Client: What is the target, and where does the binder sit?

Consultant: It is methylmalonyl-CoA epimerase from Thermodesulfobacteriota. The site combines strands, loops and short helical stretches. All structures and binding effects here are inferred by computation, not observed.

Client: The target sequence is: MKIKRIAHIGVAVKDADASKLFYQEMLTLPVDREERLGELKIAFVPVGQTNVELVQSTDPEGVMNKFIAKRGEGIHHIALEVEDIDQALEELKAKGVALIDQQARPGAHEARIAFLHPKGTYGVLIELVQYTH

The starting design, an 87-residue helical minibinder, is: NWVYRSTYRLLMKQLERLERRYAEAKASDDGSKRSRRRLRNLKEKIKNVRQLIEELEREMAESENGNSNTEVMEDLELKAAPLLISQ

The two are predicted to dock like this:
Amino acid sequence: MKIKRIAHIGVAVKDADASKLFYQEMLTLPVDREERLGELKIAFVPVGQTNVELVQSTDPEGVMNKFIAKRGEGIHHIALEVEDIDQALEELKAKGVALIDQQARPGAHEARIAFLHPKGTYGVLIELVQYTH
Amino acid sequence: NWVYRSTYRLLMKQLERLERRYAEAKASDDGSKRSRRRLRNLKEKIKNVRQLIEELEREMAESENGNSNTEVMEDLELKAAPLLISQ
């Protein structure tokens, strides 16, 4: 398989507005856009070819708040862009890598995605993504 | 346990949102390849969320009958986060 780049790093934060100000004012990084996706509030911070995504759950029991309750604020997942996700998944299965998704499925913006199981990655939730243009 | 119930509630809300997006996309369908691909993708997202909801409902019923399996519940929780963050 060929991994092309880190597409994004999802960061679980309690307050996306406060955390984006740290990136803007202390690290001098732009915030490209902000989105609401269901219960999630996301600020996008482009760094080179990678987006740092600052992800807040607005539901008190939301997915990022559950993560923060167990692990604190921090990196939730890393997305790696692959050239061919179906081939990548077959290679990972042949190597015995634990997968959450056995097959690619639709993600955002017509991307195809699949998650690896963190038990086989030293605790890192890894997403594979293939964009269609 | 309440982590289990809150995950079910989150998935139900996501299903409602996906179904609304599908209805809107179907109403604005112009027959193009892009429009058909959007509808196909939304249908698959709906299917994936429904399947996990059904698995959770089965485990909820098993738990009420004293047949809960902690490992199965943890596995379902692990599967839910990727669906909830995969726009």
């Amino acid at each position: 398989m060929k991994i092309k780049r880190i597409a994004h790093i999802g960061v679980a934060v309690k307050d996306a507005d406060a955390s984006k100000l740290f990136y803007q004012e202390m690290l001098t990084l732009p915030v490209d856009r902000e989105e609401r996706l269901g219960e999630l509030k996301i600020a996008f911070v482009p760094v080179g070819q990678t987006n740092v995504e600052l992800v807040q759950s607005t539901d008190p029991e939301g997915v990022m708040n559950k993560f923060i309750a167990k692990r604190g604020e921090g990196i939730h997942h890393i997305a790696l862009e692959v050239e061919d996700i179906d081939q990548a998944l077959e290679e990972l299965k042949a190597k015995g890598v634990a997968l959450i998704d056995q097959q690619a499925r639709p993600g955002a913006h017509e991307a195809r995605i699949a998650f690896l199981h963190p038990k086989g990655t030293y605790g890192v939730l890894i997403e594979l993504v293939q964009y269609t243009h | 346990n309440w982590v289990y119930r809150s995950t079910y509630r989150l998935l139900m809300k996501q299903l409602e949102r996906l179904e609304r997006r599908y209805a809107e996309a179907k109403a604005s369908d112009d027959g193009s390849k892009r429009s058909r691909r959007r509808l196909r993708n939304l249908k698959e997202k709906i299917k994936n969320v429904r399947q996990l909801i059904e698995e959770l409902e089965r485990e909820m019923a098993e738990s009420e009958n004293g047949n809960s399996n902690t490992e199965v519940m943890e596995d379902l929780e692990l599967k839910a986060a990727p669906l909830l963050i995969s726009q």

Is the binder's Arg9Lys + Ser86Ile variant going to bind worse?

Consultant: Yes, far worse by prediction. Lys9 drops arginine's salt bridges to target Asp59 and Glu61. Ile86 trades a hydrogen bond with target Arg105 for packing on Gly107, Ile113 and Phe115, while binder Leu83 leaves Arg105 and Ile85 leaves Phe115. The branched side chain may displace its neighbours.

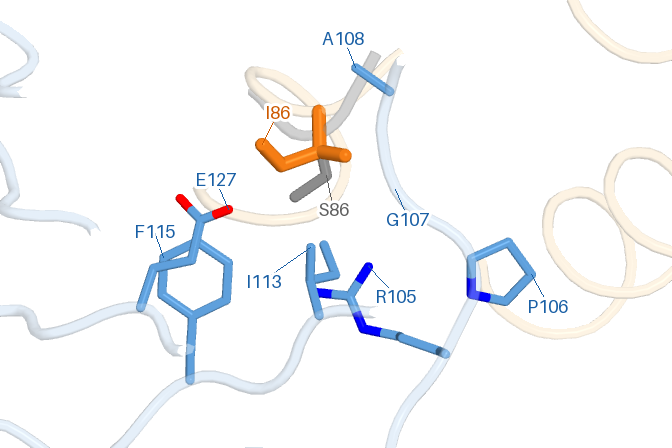
Ser86Ile near target Arg105, Ile113 and Phe115, with the old side chain gray, the new orange and target residues blue. These views use one predicted model apiece and draw its polar contacts as dashes; some don't hold up in repeat predictions, and the text doesn't count them.

Client: Is binding enhanced by Arg37Lys + Lys79Pro?

Consultant: No, predicted binding is greatly diminished, with no reliable placement. Arg37 formed a salt bridge with target Glu110, while Lys79 only grazed target Ile100. Lysine preserves the charge at 37, so I suspect proline disrupts the third helix.

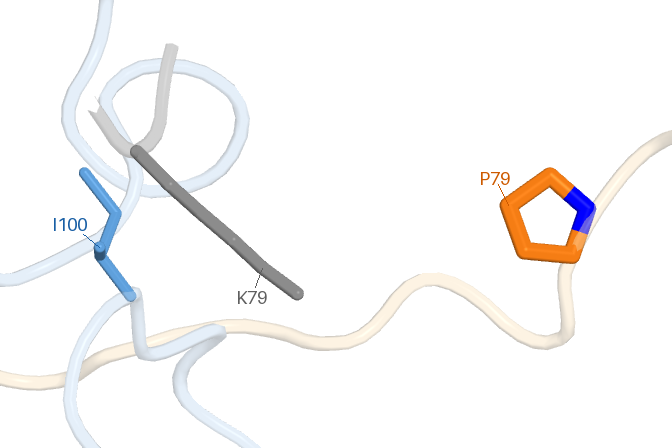
Lys79Pro near target Ile100, overlaid on the earlier pose.

Client: Should Trp2Lys + Asp75Glu keep, gain or lose binding?

Consultant: It is predicted to gain, and becomes the current lead. Neither residue at 2 makes lasting target contact. Asp75 only brushed target His117, whereas glutamate, one carbon longer, hydrogen-bonds to it. That reach plausibly helps, though the swaps came together.

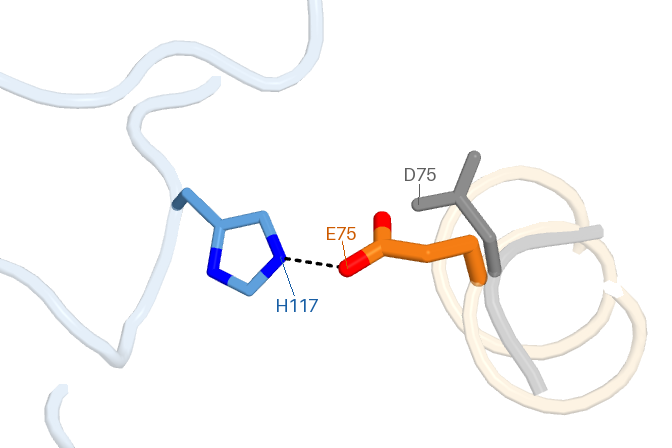
Asp75Glu beside target His117.

Client: Does Leu10Ala + Glu75Ala improve recognition?

Consultant: No, modelled recognition worsens sharply, and the pose becomes uncertain. The swaps remove leucine's packing against target Asp59 and Gly62 and the bond to target His117. The starting design docked without that bond, which points toward Leu10 as the larger loss.

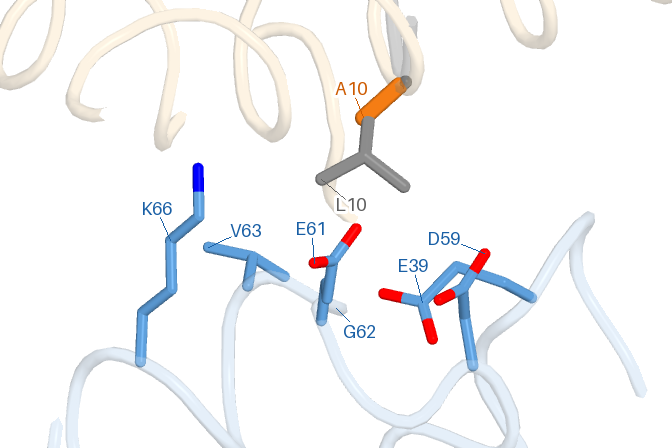
Leu10Ala near target Asp59 and Gly62, overlaid on the earlier pose.

Client: Tell me what Leu78His + Ala81Val does to affinity.

Consultant: It leaves predicted affinity about unchanged. Leu78 lay against target Ile100, His117 and Pro118; histidine retains only His117. Val81 settles on target Val63, which alanine hardly reached, and binder Ile85 adds target His76. Gains and losses may cancel.

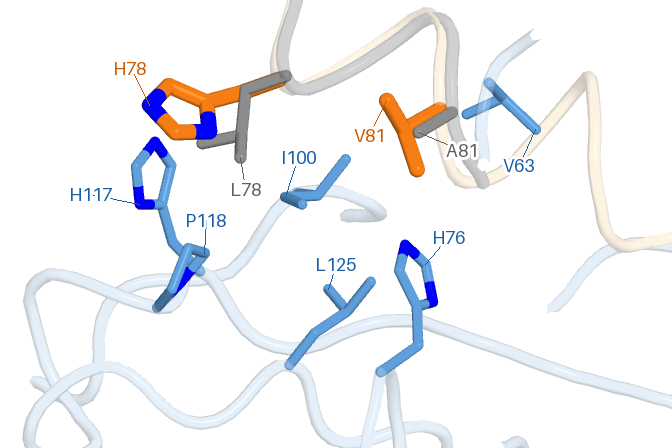
Leu78His + Ala81Val near target Val63, Ile100, His117 and Pro118.

Client: Does Leu83Tyr + Ile85Ser weaken the interaction?

Consultant: Yes, severely in the prediction, leaving no dependable pose. Leu83 rested on target Arg105, and Ile85 nestled among target Leu40, Val63, His77 and Phe115. Small, polar serine probably cannot fill that largely hydrophobic patch, although tyrosine's bulk could contribute.

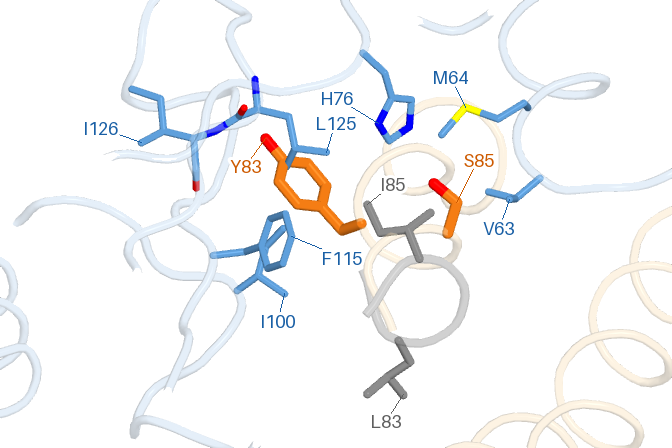
Leu83Tyr + Ile85Ser near target Val63, His76 and Phe115, overlaid on the earlier pose.

Client: Will Arg9Gln + Ala81Glu bind worse?

Consultant: No, about equally, as modelled. Gln9 gives up the salt bridges to target Asp59 and Glu61. Glu81 packs against target Val63 and His76, hydrogen-bonding to the latter, which binder Ile85 also touches. Either these contacts compensate or the bridges matter little.

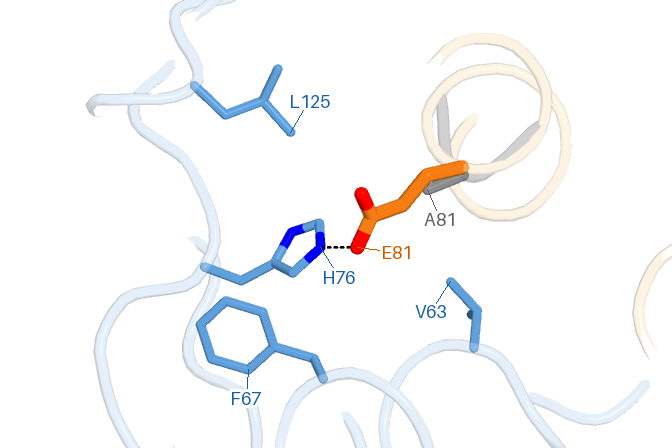
Ala81Glu near target Val63 and His76.

Client: Is binding enhanced by Arg34Lys + Pro82Asp?

Consultant: No, it is computed to be essentially unaltered. Either residue at 34 merely skims target Glu110. Asp82 keeps proline's contact with target Phe115 and adds Ile100 and a backbone hydrogen bond with Arg105. Binder Ala81 gains target Val63, but Ile85 loses His77. Placing charge against hydrophobic residues may offset the gains.

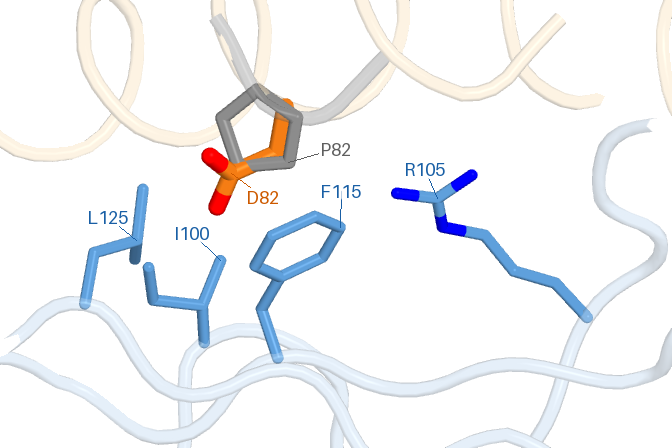
Pro82Asp near target Ile100, Arg105 and Phe115.

Client: Would you expect Lys45Tyr + Pro82Lys to keep, gain or lose binding?

Consultant: It is predicted to lose binding. Lys45 packed on target Pro106 and Gly107, hydrogen-bonding to the glycine's backbone; tyrosine just grazes Arg105. Lys82 adds target Ile100, a salt bridge to Asp101 and a backbone bond with Arg105, but brings positive charge near that arginine. Binder Ile85 also leaves target Val63. Either swap could be responsible.

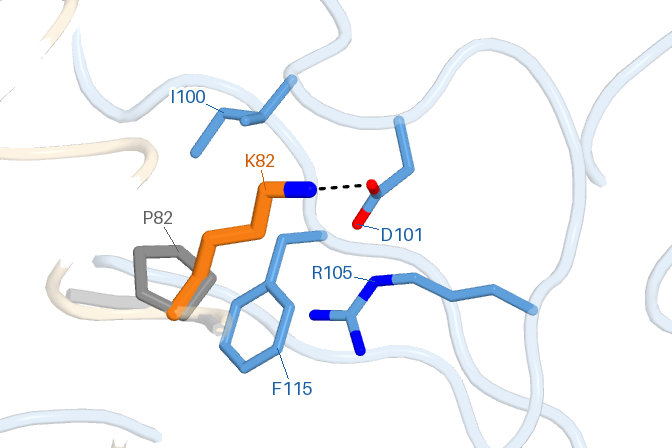
Pro82Lys near target Ile100, Asp101, Arg105 and Phe115.

Client: Does Leu10Phe + Arg37Glu improve recognition?

Consultant: No, predicted recognition is far worse, and the binder shifts. Phe10 keeps target Gly62 but exchanges Asp59 for Glu39 and Val63, while Glu37 faces like-charged target Glu110. Binder Arg9 loses target Asp59, Ile85 loses Leu40, and Glu77 switches from Lys66 to Lys70. Excess bulk, repulsion or both may be the cause.

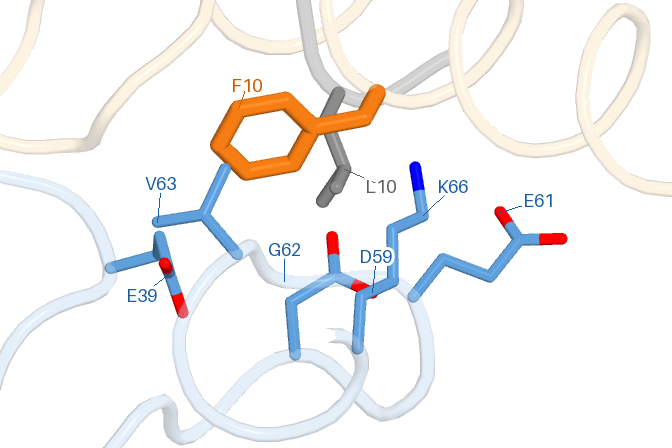
Leu10Phe near target Glu39, Asp59, Gly62 and Val63.

Client: What does Val3Thr + Pro82Val do to affinity?

Consultant: It raises predicted affinity, so this becomes the current lead. Thr3 makes a backbone hydrogen bond with target Lys66, which valine scarcely touched in the previous lead. Val82 extends proline's contact with target Phe115 to Ile100 and Leu125. An uncharged side chain plausibly suits this greasy patch better than aspartate or lysine, though neither swap is isolated.

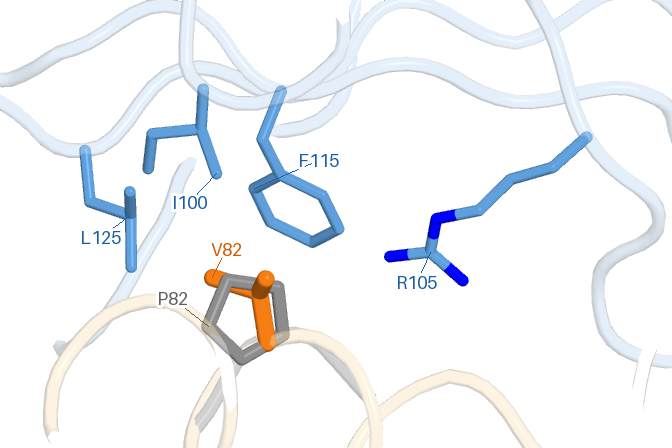
Pro82Val near target Ile100, Phe115 and Leu125.

Client: Does Lys13Glu + Asn41Asp weaken the interaction?

Consultant: No, the modelled interaction is essentially unaffected. Lys13 was only in marginal contact with target Asp59, and the like charge of Glu13 seems tolerated there. Asp41, similar in shape to asparagine, still rests on target Pro106.

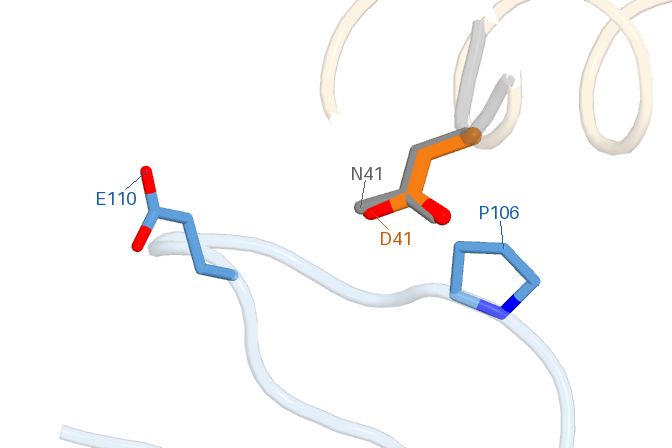
Asn41Asp near target Pro106 and Glu110.

Client: Is Arg37Gln + Lys79Arg going to bind worse?

Consultant: No, about equally by prediction. Gln37 abandons the salt bridge to target Glu110, and Arg79, like lysine, hardly reaches target Ile100. The bridge looks dispensable, which strengthens the case against proline in the earlier Lys79Pro round.

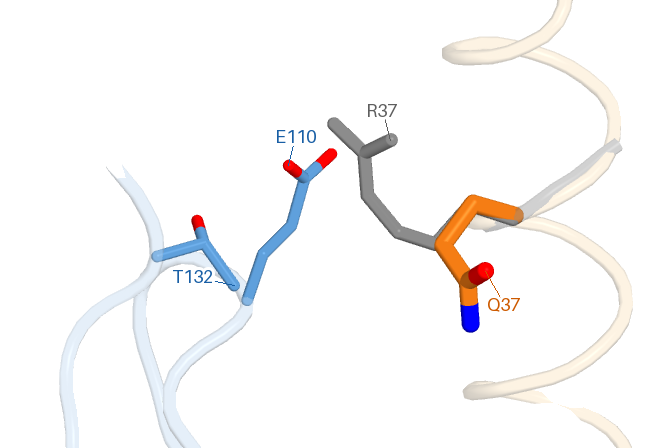
Arg37Gln near target Glu110.

Client: Is binding enhanced by Met73Val + Lys79Arg?

Consultant: No, predicted binding is essentially unaltered. Position 73 stays clear of the target, and 79 stays at the fringe of target Ile100. Binder Thr3 loses its bond to target Lys66 without evident cost, hinting that Val82 mattered more in their shared gain.

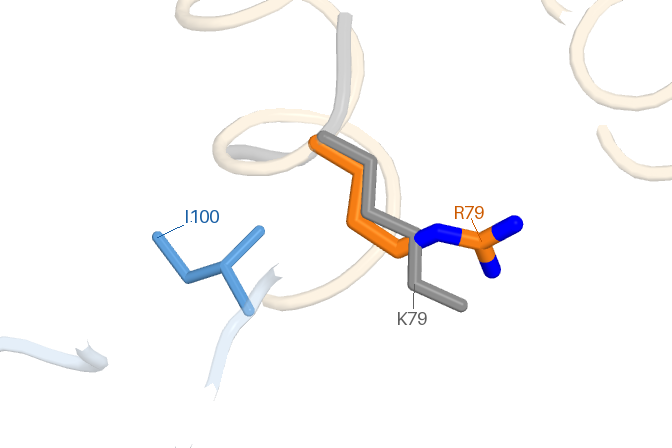
Lys79Arg near target Ile100.

Client: Is Glu44Val + Asn48Leu expected to keep, gain or lose binding?

Consultant: It is expected to keep it. Val44 lies on target Pro106 as glutamate did. Leu48 packs against target Arg105, which asparagine only brushed, but binder Lys45 loses its packing on target Gly107. Extra hydrophobicity seems to buy little here.

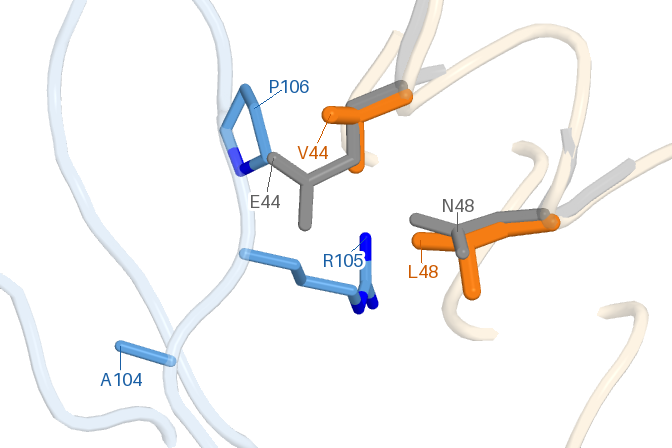
Glu44Val + Asn48Leu near target Arg105 and Pro106.

Client: Does Asn41Asp + Asn48Leu improve recognition?

Consultant: No, computed recognition is unaffected. Asp41 retains target Pro106, and Leu48 again meets target Arg105. Binder Arg37 exchanges its salt bridge with target Glu110 for a hydrogen bond to that residue's backbone. This edge appears accommodating.

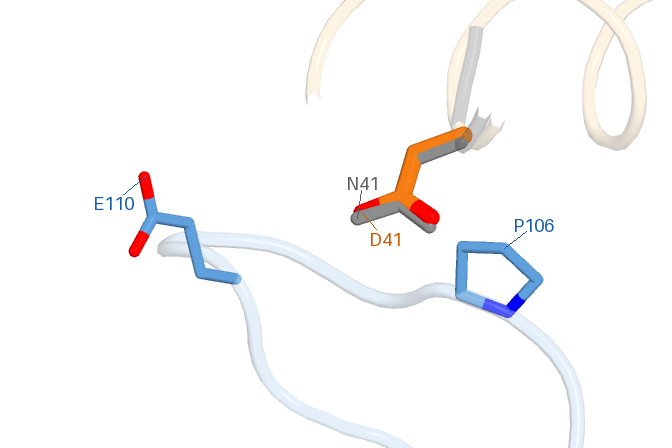
Asn41Asp beside target Pro106 and Glu110.

Client: Tell me what Arg17Ala + Gln87Tyr does to affinity.

Consultant: Predicted affinity stays about level. Ala17 loses arginine's contact with target Gly38, and Tyr87 leaves target Leu37 to hydrogen-bond with Arg105. Binder Lys45 and Leu84 lose packing on target Gly107 and Val63, respectively. The contacts don't clearly explain why these losses cost so little.

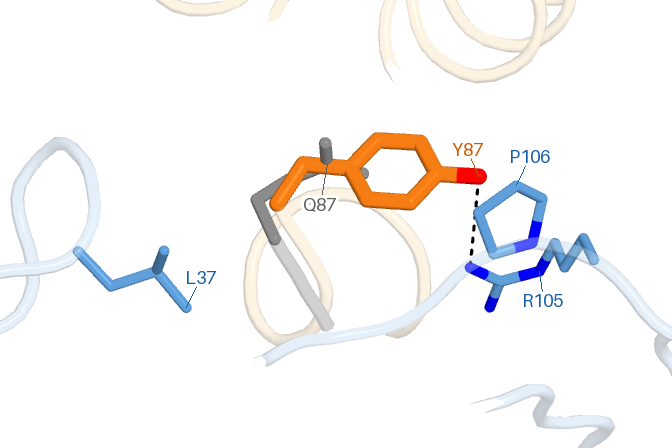
Gln87Tyr near target Leu37 and Arg105.

Client: Does Thr3Phe + Arg9Tyr weaken the interaction?

Consultant: No, it is predicted to be essentially unaffected. Phe3 only skims target Lys66, losing the backbone bond, and Tyr9 grazes target Asp59 without arginine's salt bridges. Those bridges look optional, which makes Ser86Ile the likelier culprit in the opening round.

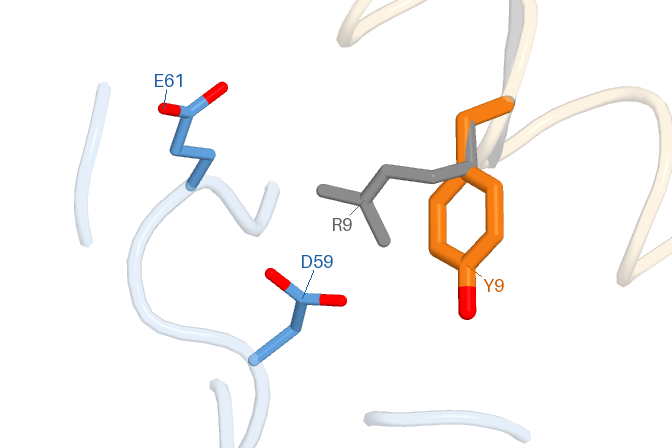
Arg9Tyr near target Asp59 and Glu61.

Client: Will Glu44Gln + Leu83Val bind worse?

Consultant: No, about equally in the model. Gln44 keeps the contact with target Pro106, so charge seems unimportant there. Shorter Val83 nearly lets go of target Arg105. That tolerance points toward Ile85Ser in the earlier loss, though it doesn't clear the bulkier Tyr83.

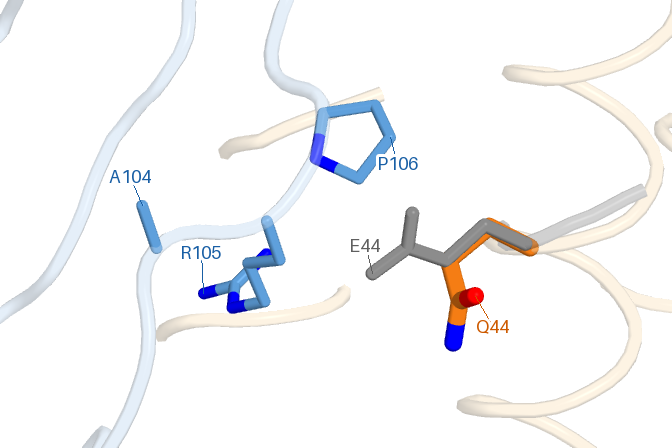
Glu44Gln near target Arg105 and Pro106.

Client: Which design comes out best overall?

Consultant: The current lead, carrying Trp2Lys + Val3Thr + Asp75Glu + Pro82Val. It is predicted to bind far better than the start, with a confidently modelled interface.

Its sequence is: NKTYRSTYRLLMKQLERLERRYAEAKASDDGSKRSRRRLRNLKEKIKNVRQLIEELEREMAESENGNSNTEVMEELELKAAVLLISQ

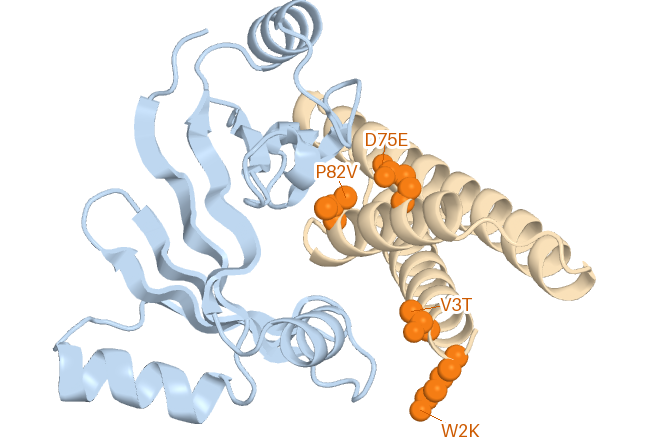
The final complex, with the target pale blue, the binder pale orange and side chains that differ from the start as orange spheres.

Client: So what does this target want from a binder?

Consultant: The predictions favor a hydrophobic core of contacts from the binder's third helix: Ile85 against target Leu40, His77 and Phe115, and a compact nonpolar residue such as Val82 against Ile100, Phe115 and Leu125. Beside them, they favor glutamate's reach from position 75 to target His117. On the other helices, they support keeping medium-sized Leu10 against target Asp59 and Gly62, and Lys45 bonded to the backbone of target Gly107. Small, polar Ser86 suits target Arg105. Because swaps came in pairs, these individual assignments are inferences.

Binder positions 9, 13, 41, 44 and 48 look flexible, and the salt bridges from 9 and 37 appear optional. The predictions argue against proline at 79, serine at 85, isoleucine at 86, and either alanine or phenylalanine at 10. They also suggest caution with like charges, whether glutamate at 37 facing target Glu110 or lysine at 82 beside target Arg105.